# Fitting a minibinder to a Thermotogae NADH dehydrogenase

The surface this minibinder covers on NADH dehydrogenase from Thermotogae is mostly helical. A tryptophan, a proline and a methionine offer nonpolar footing, and beside them runs a stretch rich in acidic and basic side chains.

The target, possibly a single domain of the protein: MSKVKVEICVGTTCHIMGSYALVDTLESLPSWIKEKIDYKLSPCFDVCHGHMKPPIVKVEGQYYENMTPDDLKRVIMEILERGDKI

The 91-residue starting binder: RNKEKSEKDAKEAKAFLKSLILDLAKDAPEALKDVTDEDIQKLHDRIDEASVAGAQAMFDKAIEIVATVDDKAEILKKLVKELGEVPANPN

This is the structural model for those sequences.
Amino acid sequence: MSKVKVEICVGTTCHIMGSYALVDTLESLPSWIKEKIDYKLSPCFDVCHGHMKPPIVKVEGQYYENMTPDDLKRVIMEILERGDKI
Amino acid sequence: RNKEKSEKDAKEAKAFLKSLILDLAKDAPEALKDVTDEDIQKLHDRIDEASVAGAQAMFDKAIEIVATVDDKAEILKKLVKELGEVPANPN
């Protein structure tokens, strides 16, 4: 059993930039996809104070900047597709 | 027995596809010069009408497009074009 680990930054800057739309995105995923995802809300990552643009999401250890609901859906779809193939 | 689960999964896949299309339109408005609101609405209606098999085929095509195309505007254009070509009610 292998779950995709997602951490959504809900620090003040990420909240202002729309991190809760990303939470809504995860909660709206098809149930058979959602059960493959283990997500949590996280305070600011170290990278939130650097060059990355909020909102920031960490997926499978990889940081993604300037995340939108469509981007989050795409990242998840790509990971699931890669798992099926390899 | 699995019929009820398959119909639930199809309903959720349809909702996912419709929301993905709308999210992309918000994030890639430049695509809207080639893809109209009417085109999007027609695709949404087609998704709603799809059978369980049709919805699954549309979802699988959407995964393929997302996995192979990097540009958001091109993804939206391909979704509208290619999902419109998937039979909504295959045998």

The binder's first helix reaches from target W32 to target T68 and D70. Its fourth helix covers target M77, and its fifth meets target D70, D71 and R74.

All structures here are predictions, and every effect on binding is estimated from them, not measured. Each round mutates the binder and compares the result with the reference, the best design so far.

## Round 1: D23A

With D23A, predicted affinity falls sharply. In the reference, D23 on the first helix rests against target P69 and D70 and forms a salt bridge with target K73. Alanine has no charge to offer that lysine, which probably explains why the variant cannot be placed reliably on the target. The starting design remains the reference.

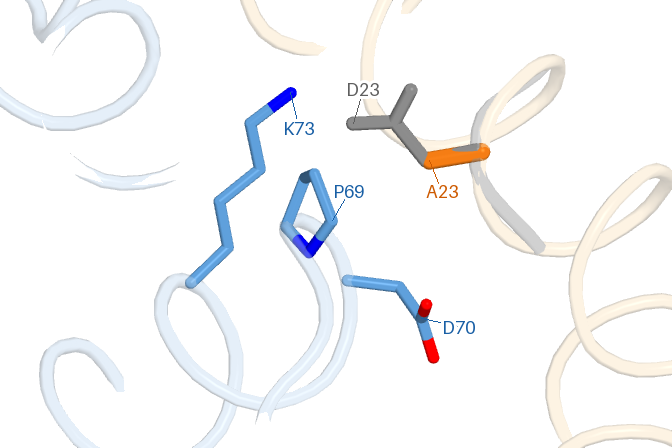
D23A overlaid on the reference pose near target P69, D70 and K73, with the old side chain gray, the new one orange and target residues blue. Only one of the repeated predictions is pictured each time, with dashes for its possible hydrogen bonds; a bond that most other predictions lack is treated as absent in the text.

## Round 2: E12N, L24N and V69D

Together, E12N, L24N and V69D make the modelled interaction much weaker. On the first helix, E12 hydrogen-bonds to target S31, including its backbone, and L24 leans on target D70. Loop residue V69 only grazes target R74.

The variant has no convincing binding position. Asparagine may be too short to replace E12 or too polar to replace L24, but the effects cannot be separated.

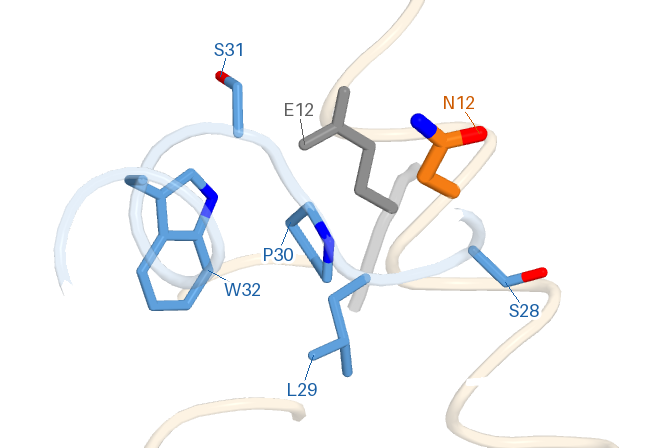
E12N beside target S28, L29, P30, S31 and W32.

## Round 3: D9A and K72G

Predicted affinity drops steeply with D9A and K72G. D9, in the first helix, lies against target W32, while K72, in the fifth, forms salt bridges with target D70 and D71. Glycine removes that positive charge and tends to loosen helices, and alanine offers the tryptophan less surface. Either could contribute, and the model leaves the new contacts uncertain.

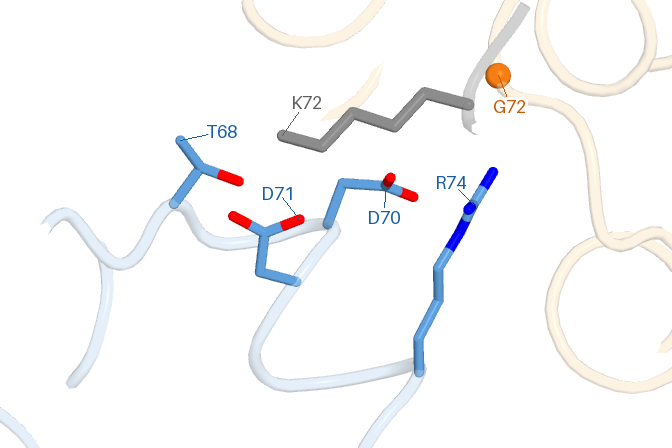
K72G with target T68, D70, D71 and R74.

## Round 4: K3F and D27N

With K3F and D27N, predicted affinity rises. D27 on the first helix hydrogen-bonds to target T68, but holds its negative charge close to target D70. The similarly sized, neutral N27 still touches the threonine and now hydrogen-bonds to the aspartate.

Trading repulsion for a hydrogen bond is a plausible explanation, since position 3, in the N-terminal loop, makes no lasting contact before or after. Neither mutation is tested alone, however. Both enter the reference.

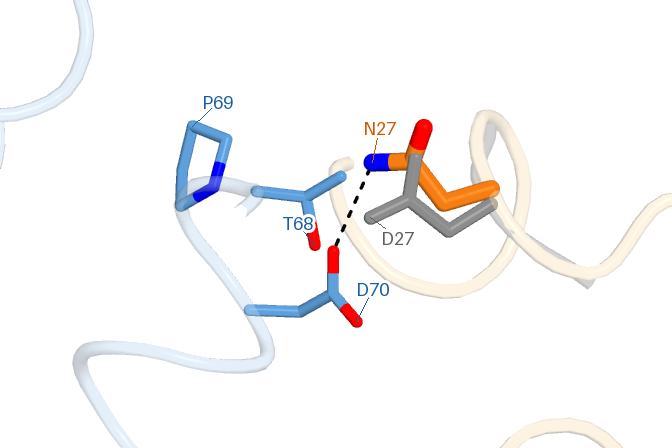
D27N next to target T68, P69 and D70.

## Round 5: E4I, K8Y and A67K

The modelled interaction gets stronger with E4I, K8Y and A67K. In the N-terminal loop, I4 settles against target W32, whereas E4 had no stable partner. On the fourth helix, A67 only brushed target E78, but the longer, positive K67 makes a salt bridge with target E81. Y8 gives up the hydrogen bond from K8 to target S31.

Elsewhere, binder F3 and I63 pick up target I86, while I63 leaves target M77. The added nonpolar contact and charge pairing may together outweigh the losses. All three mutations are carried forward.

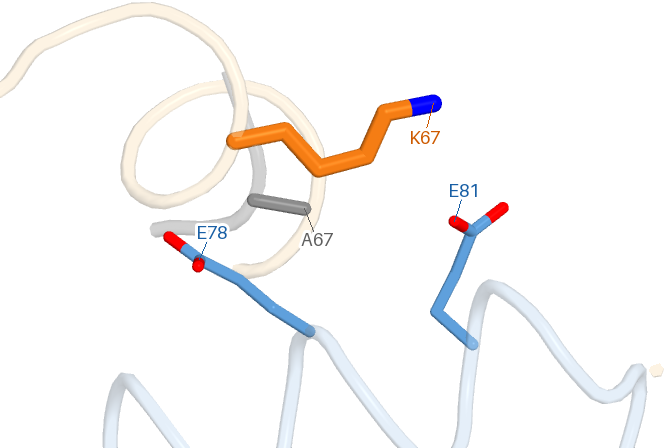
A67K with target E78 and E81.

## Round 6: E12N and S19F

Pairing E12N with S19F lowers predicted affinity greatly. Both replace hydrogen-bonding residues on the first helix: E12 engages target S31, and S19 engages target K73. Phenylalanine is bulky and lacks serine's hydroxyl, while asparagine lacks glutamate's reach and charge. No dependable complex emerges. This echoes round 2, although E12N again has company and cannot take sole blame.

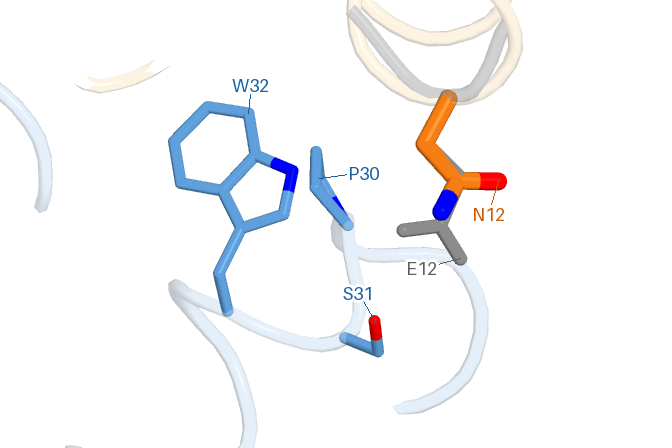
E12N superimposed on the reference pose, beside target P30, S31 and W32.

## Round 7: D23I

D23I leaves the modelled interaction far weaker. Isoleucine offers more nonpolar surface than alanine, yet it too cannot form the salt bridge with target K73, and the binder's placement is again uncertain. Taken with round 1, this suggests that position 23 needs aspartate's charge more than it needs bulk.

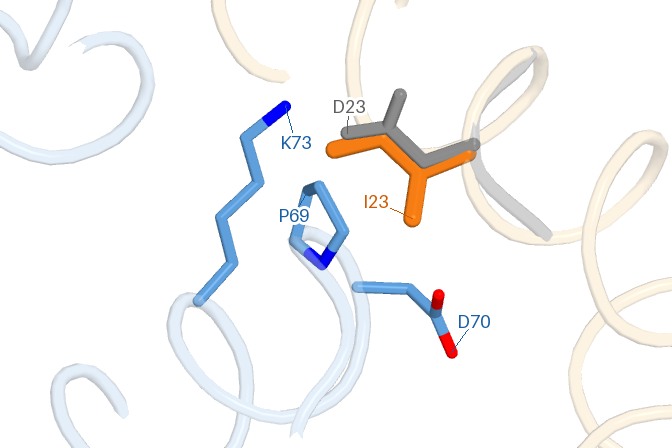
D23I laid over the reference pose, with target P69, D70 and K73.

## Round 8: F3I, D9L and E12W

Combining F3I, D9L and E12W brings a large fall in predicted affinity. In the reference, F3 touches target W32 and I86, D9 also meets that tryptophan, and E12 sits against target P30 and S31. The variant finds no well-defined position. A large ring at position 12 may crowd the site while sacrificing glutamate's hydrogen bonds, though the other mutations could also matter.

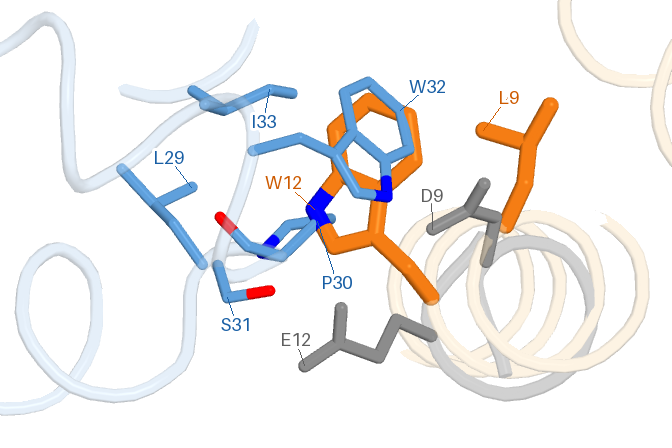
E12W and D9L mapped onto the reference pose, near target L29, P30, S31, W32 and I33.

## Round 9: A13W and K72H

A13W and K72H weaken the modelled interaction substantially. A13, on the first helix, hardly reaches target W32, whereas W13 rests on target M77. H72 hydrogen-bonds to target D71 and R74, but loses lysine's salt bridges to target D70 and D71 and its hydrogen bond to target T68.

Binder F59 also parts from target W32, and I63 from target I86. Mostly neutral histidine may suit the acidic patch poorly, or the new tryptophan may displace its neighbours.

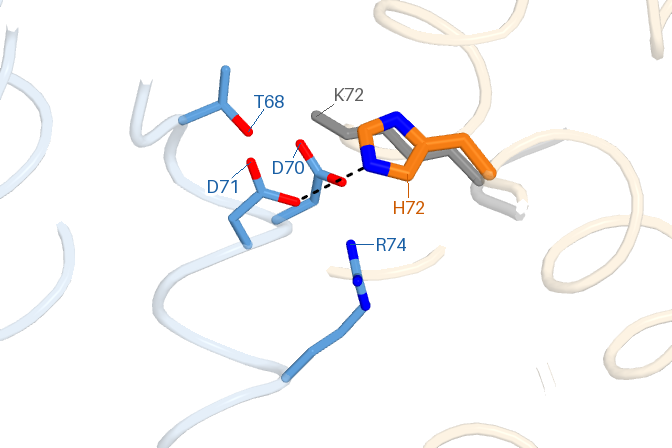
K72H among target T68, D70, D71 and R74.

## Round 10: F16L and F59Y

Predicted affinity is much lower with F16L and F59Y. From the first helix, F16 spans target L29, P30, K73 and M77, but the smaller L16 keeps only the proline and lysine. On the fourth helix, Y59 retains the contact of F59 with target W32 and adds target M77.

Binder F3 and I63 lose target I86, and V66 loses target M77. An underfilled hydrophobic patch is a reasonable inference, although tyrosine's added hydroxyl may carry its own cost.

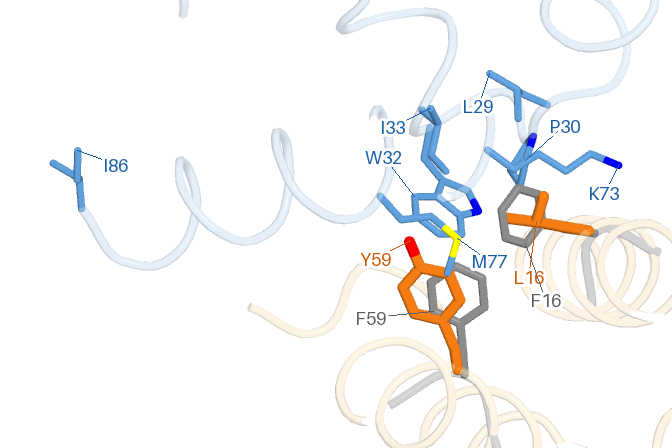
F16L and F59Y with target L29, P30, W32, I33, K73, M77 and I86.

## Round 11: R1S

R1S raises predicted affinity. The binder's first residue only skims target I86, whether it is arginine or serine. Binder I63 regains its contact with target M77, but the contacts at position 1 do not explain the result. S1 joins the reference.

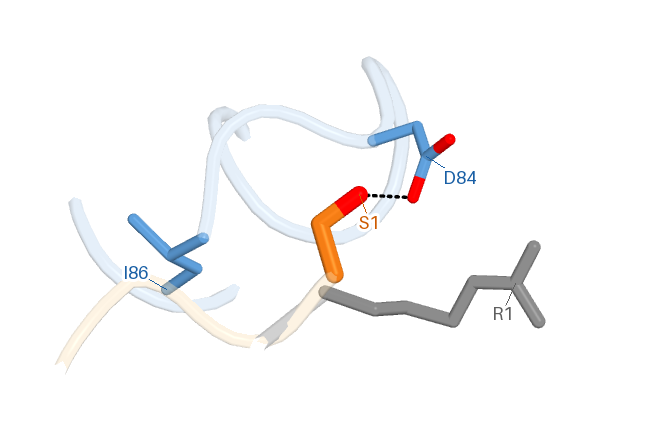
R1S near target D84 and I86.

## Round 12: E12Y

With E12Y, the modelled interaction becomes much weaker. This time the replacement of E12, which fits against target P30 and hydrogen-bonds to target S31, is enough by itself to leave the binder without a reliable placement. Every variant carrying asparagine, tryptophan or tyrosine here fares badly, consistent with a site that prefers a carboxylate at glutamate's reach.

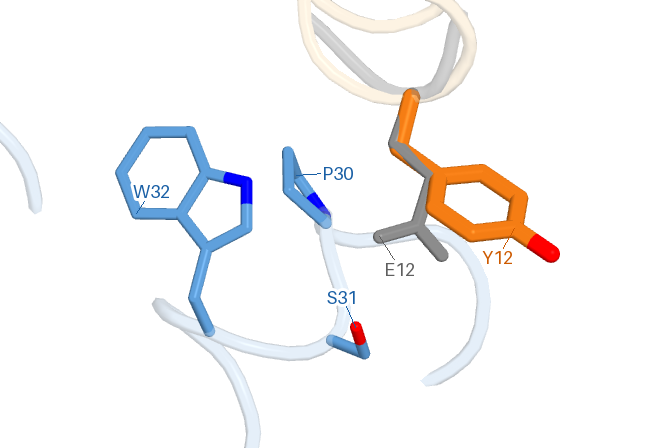
E12Y placed on the reference pose, next to target P30, S31 and W32.

## Round 13: L20Y and L24K

L20Y and L24K send predicted affinity far down. These leucines sit a turn apart on the first helix, both against target D70, with L20 also meeting target K73. Even charged residues have carbon atoms that a leucine can cover. Lysine might look attractive beside an aspartate, but this variant yields no trustworthy arrangement, perhaps because one or both replacements spoil a close fit.

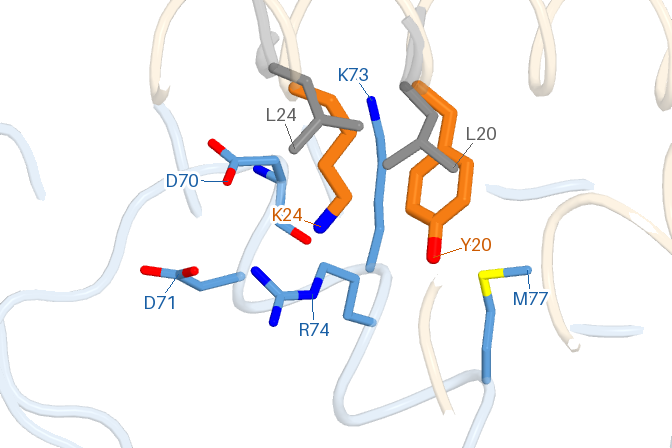
L20Y and L24K overlaid on the reference pose, with target D70, D71, K73, R74 and M77.

## Round 14: I4F

Predicted affinity falls with I4F. Both side chains contact target W32, but with phenylalanine at position 4, neighbouring F3 loses target K85 and I86. The larger ring may rearrange the N-terminal loop, and new contacts from E12 to target W32 and K72 to target D70 apparently do not compensate. I4 stays.

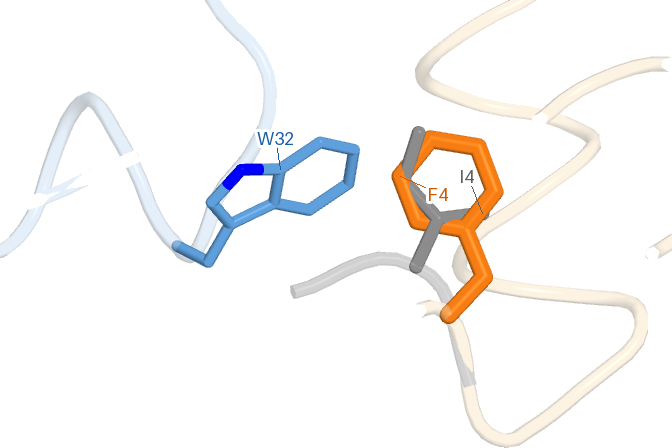
I4F beside target W32.

## Round 15: F3K, D9E and V69P

F3K, D9E and V69P leave predicted affinity essentially unchanged. K3 still touches target W32, but gives up target K85 and I86 and approaches the like charge of target K36. E9 preserves the contact of D9 with the tryptophan, and P69 has no persistent partner.

Meanwhile, the backbones of binder V66 and T68 gain hydrogen bonds to target R74, and V66 loses target M77. Gains and losses may cancel. The reference is retained.

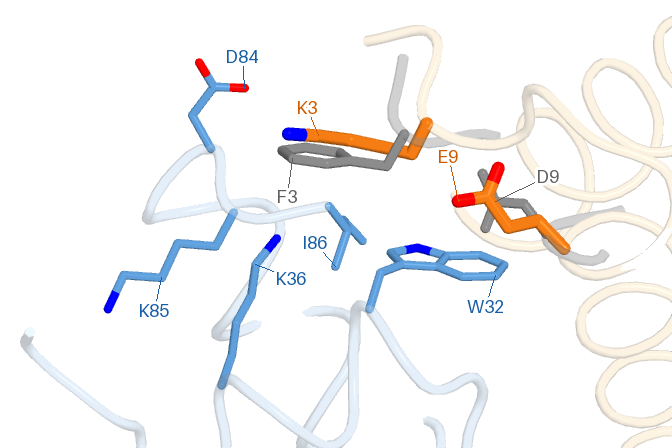
F3K and D9E with target W32, K36, D84, K85 and I86.

## Round 16: I63T

I63T greatly weakens the modelled interaction. From the fourth helix, I63 reaches target M77, E81 and I86, while the smaller, more polar threonine keeps only the glutamate. Losing the hydrophobic partners is the likely cause, and I63 is kept.

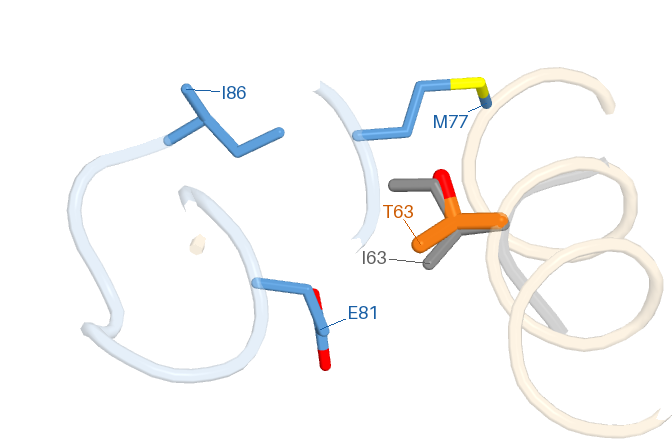
I63T facing target M77, E81 and I86.

## What this target wants from a binder

The best design is the reference from round 11, carrying R1S, K3F, E4I, K8Y, D27N and A67K. Its predicted affinity is far above that of the start, and its interface is modelled with confidence.

Its sequence: SNFIKSEYDAKEAKAFLKSLILDLAKNAPEALKDVTDEDIQKLHDRIDEASVAGAQAMFDKAIEIVKTVDDKAEILKKLVKELGEVPANPN

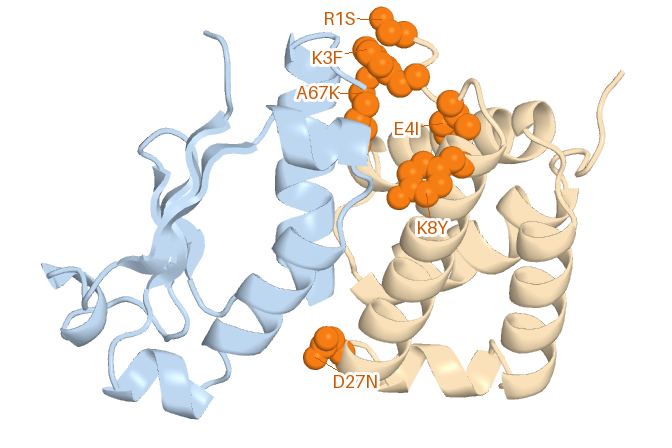
The final complex, with the target pale blue, the binder pale orange and side chains that differ from the start as orange spheres.

The predictions favor acidic anchors on the first helix: glutamate at position 12 for target S31, and aspartate at 23 for target K73. They also favor a hydrophobic residue at 63, here isoleucine, against target M77 and I86. Single mutations support each of these choices, along with isoleucine over phenylalanine at 4, beside target W32.

Other preferences come from combined mutations and are less certain. They include phenylalanine at 16, serine at 19, and leucines at 20 and 24. Near the target's acidic residues, the models favor neutral asparagine at 27 beside target D70, lysine at 67 for target E81, and lysine at 72 for target D70 and D71.

The changes to avoid, by these predictions, are stripping the charge from an anchor, swapping a polar anchor for an aromatic ring, and shrinking the nonpolar side chains that cover target M77.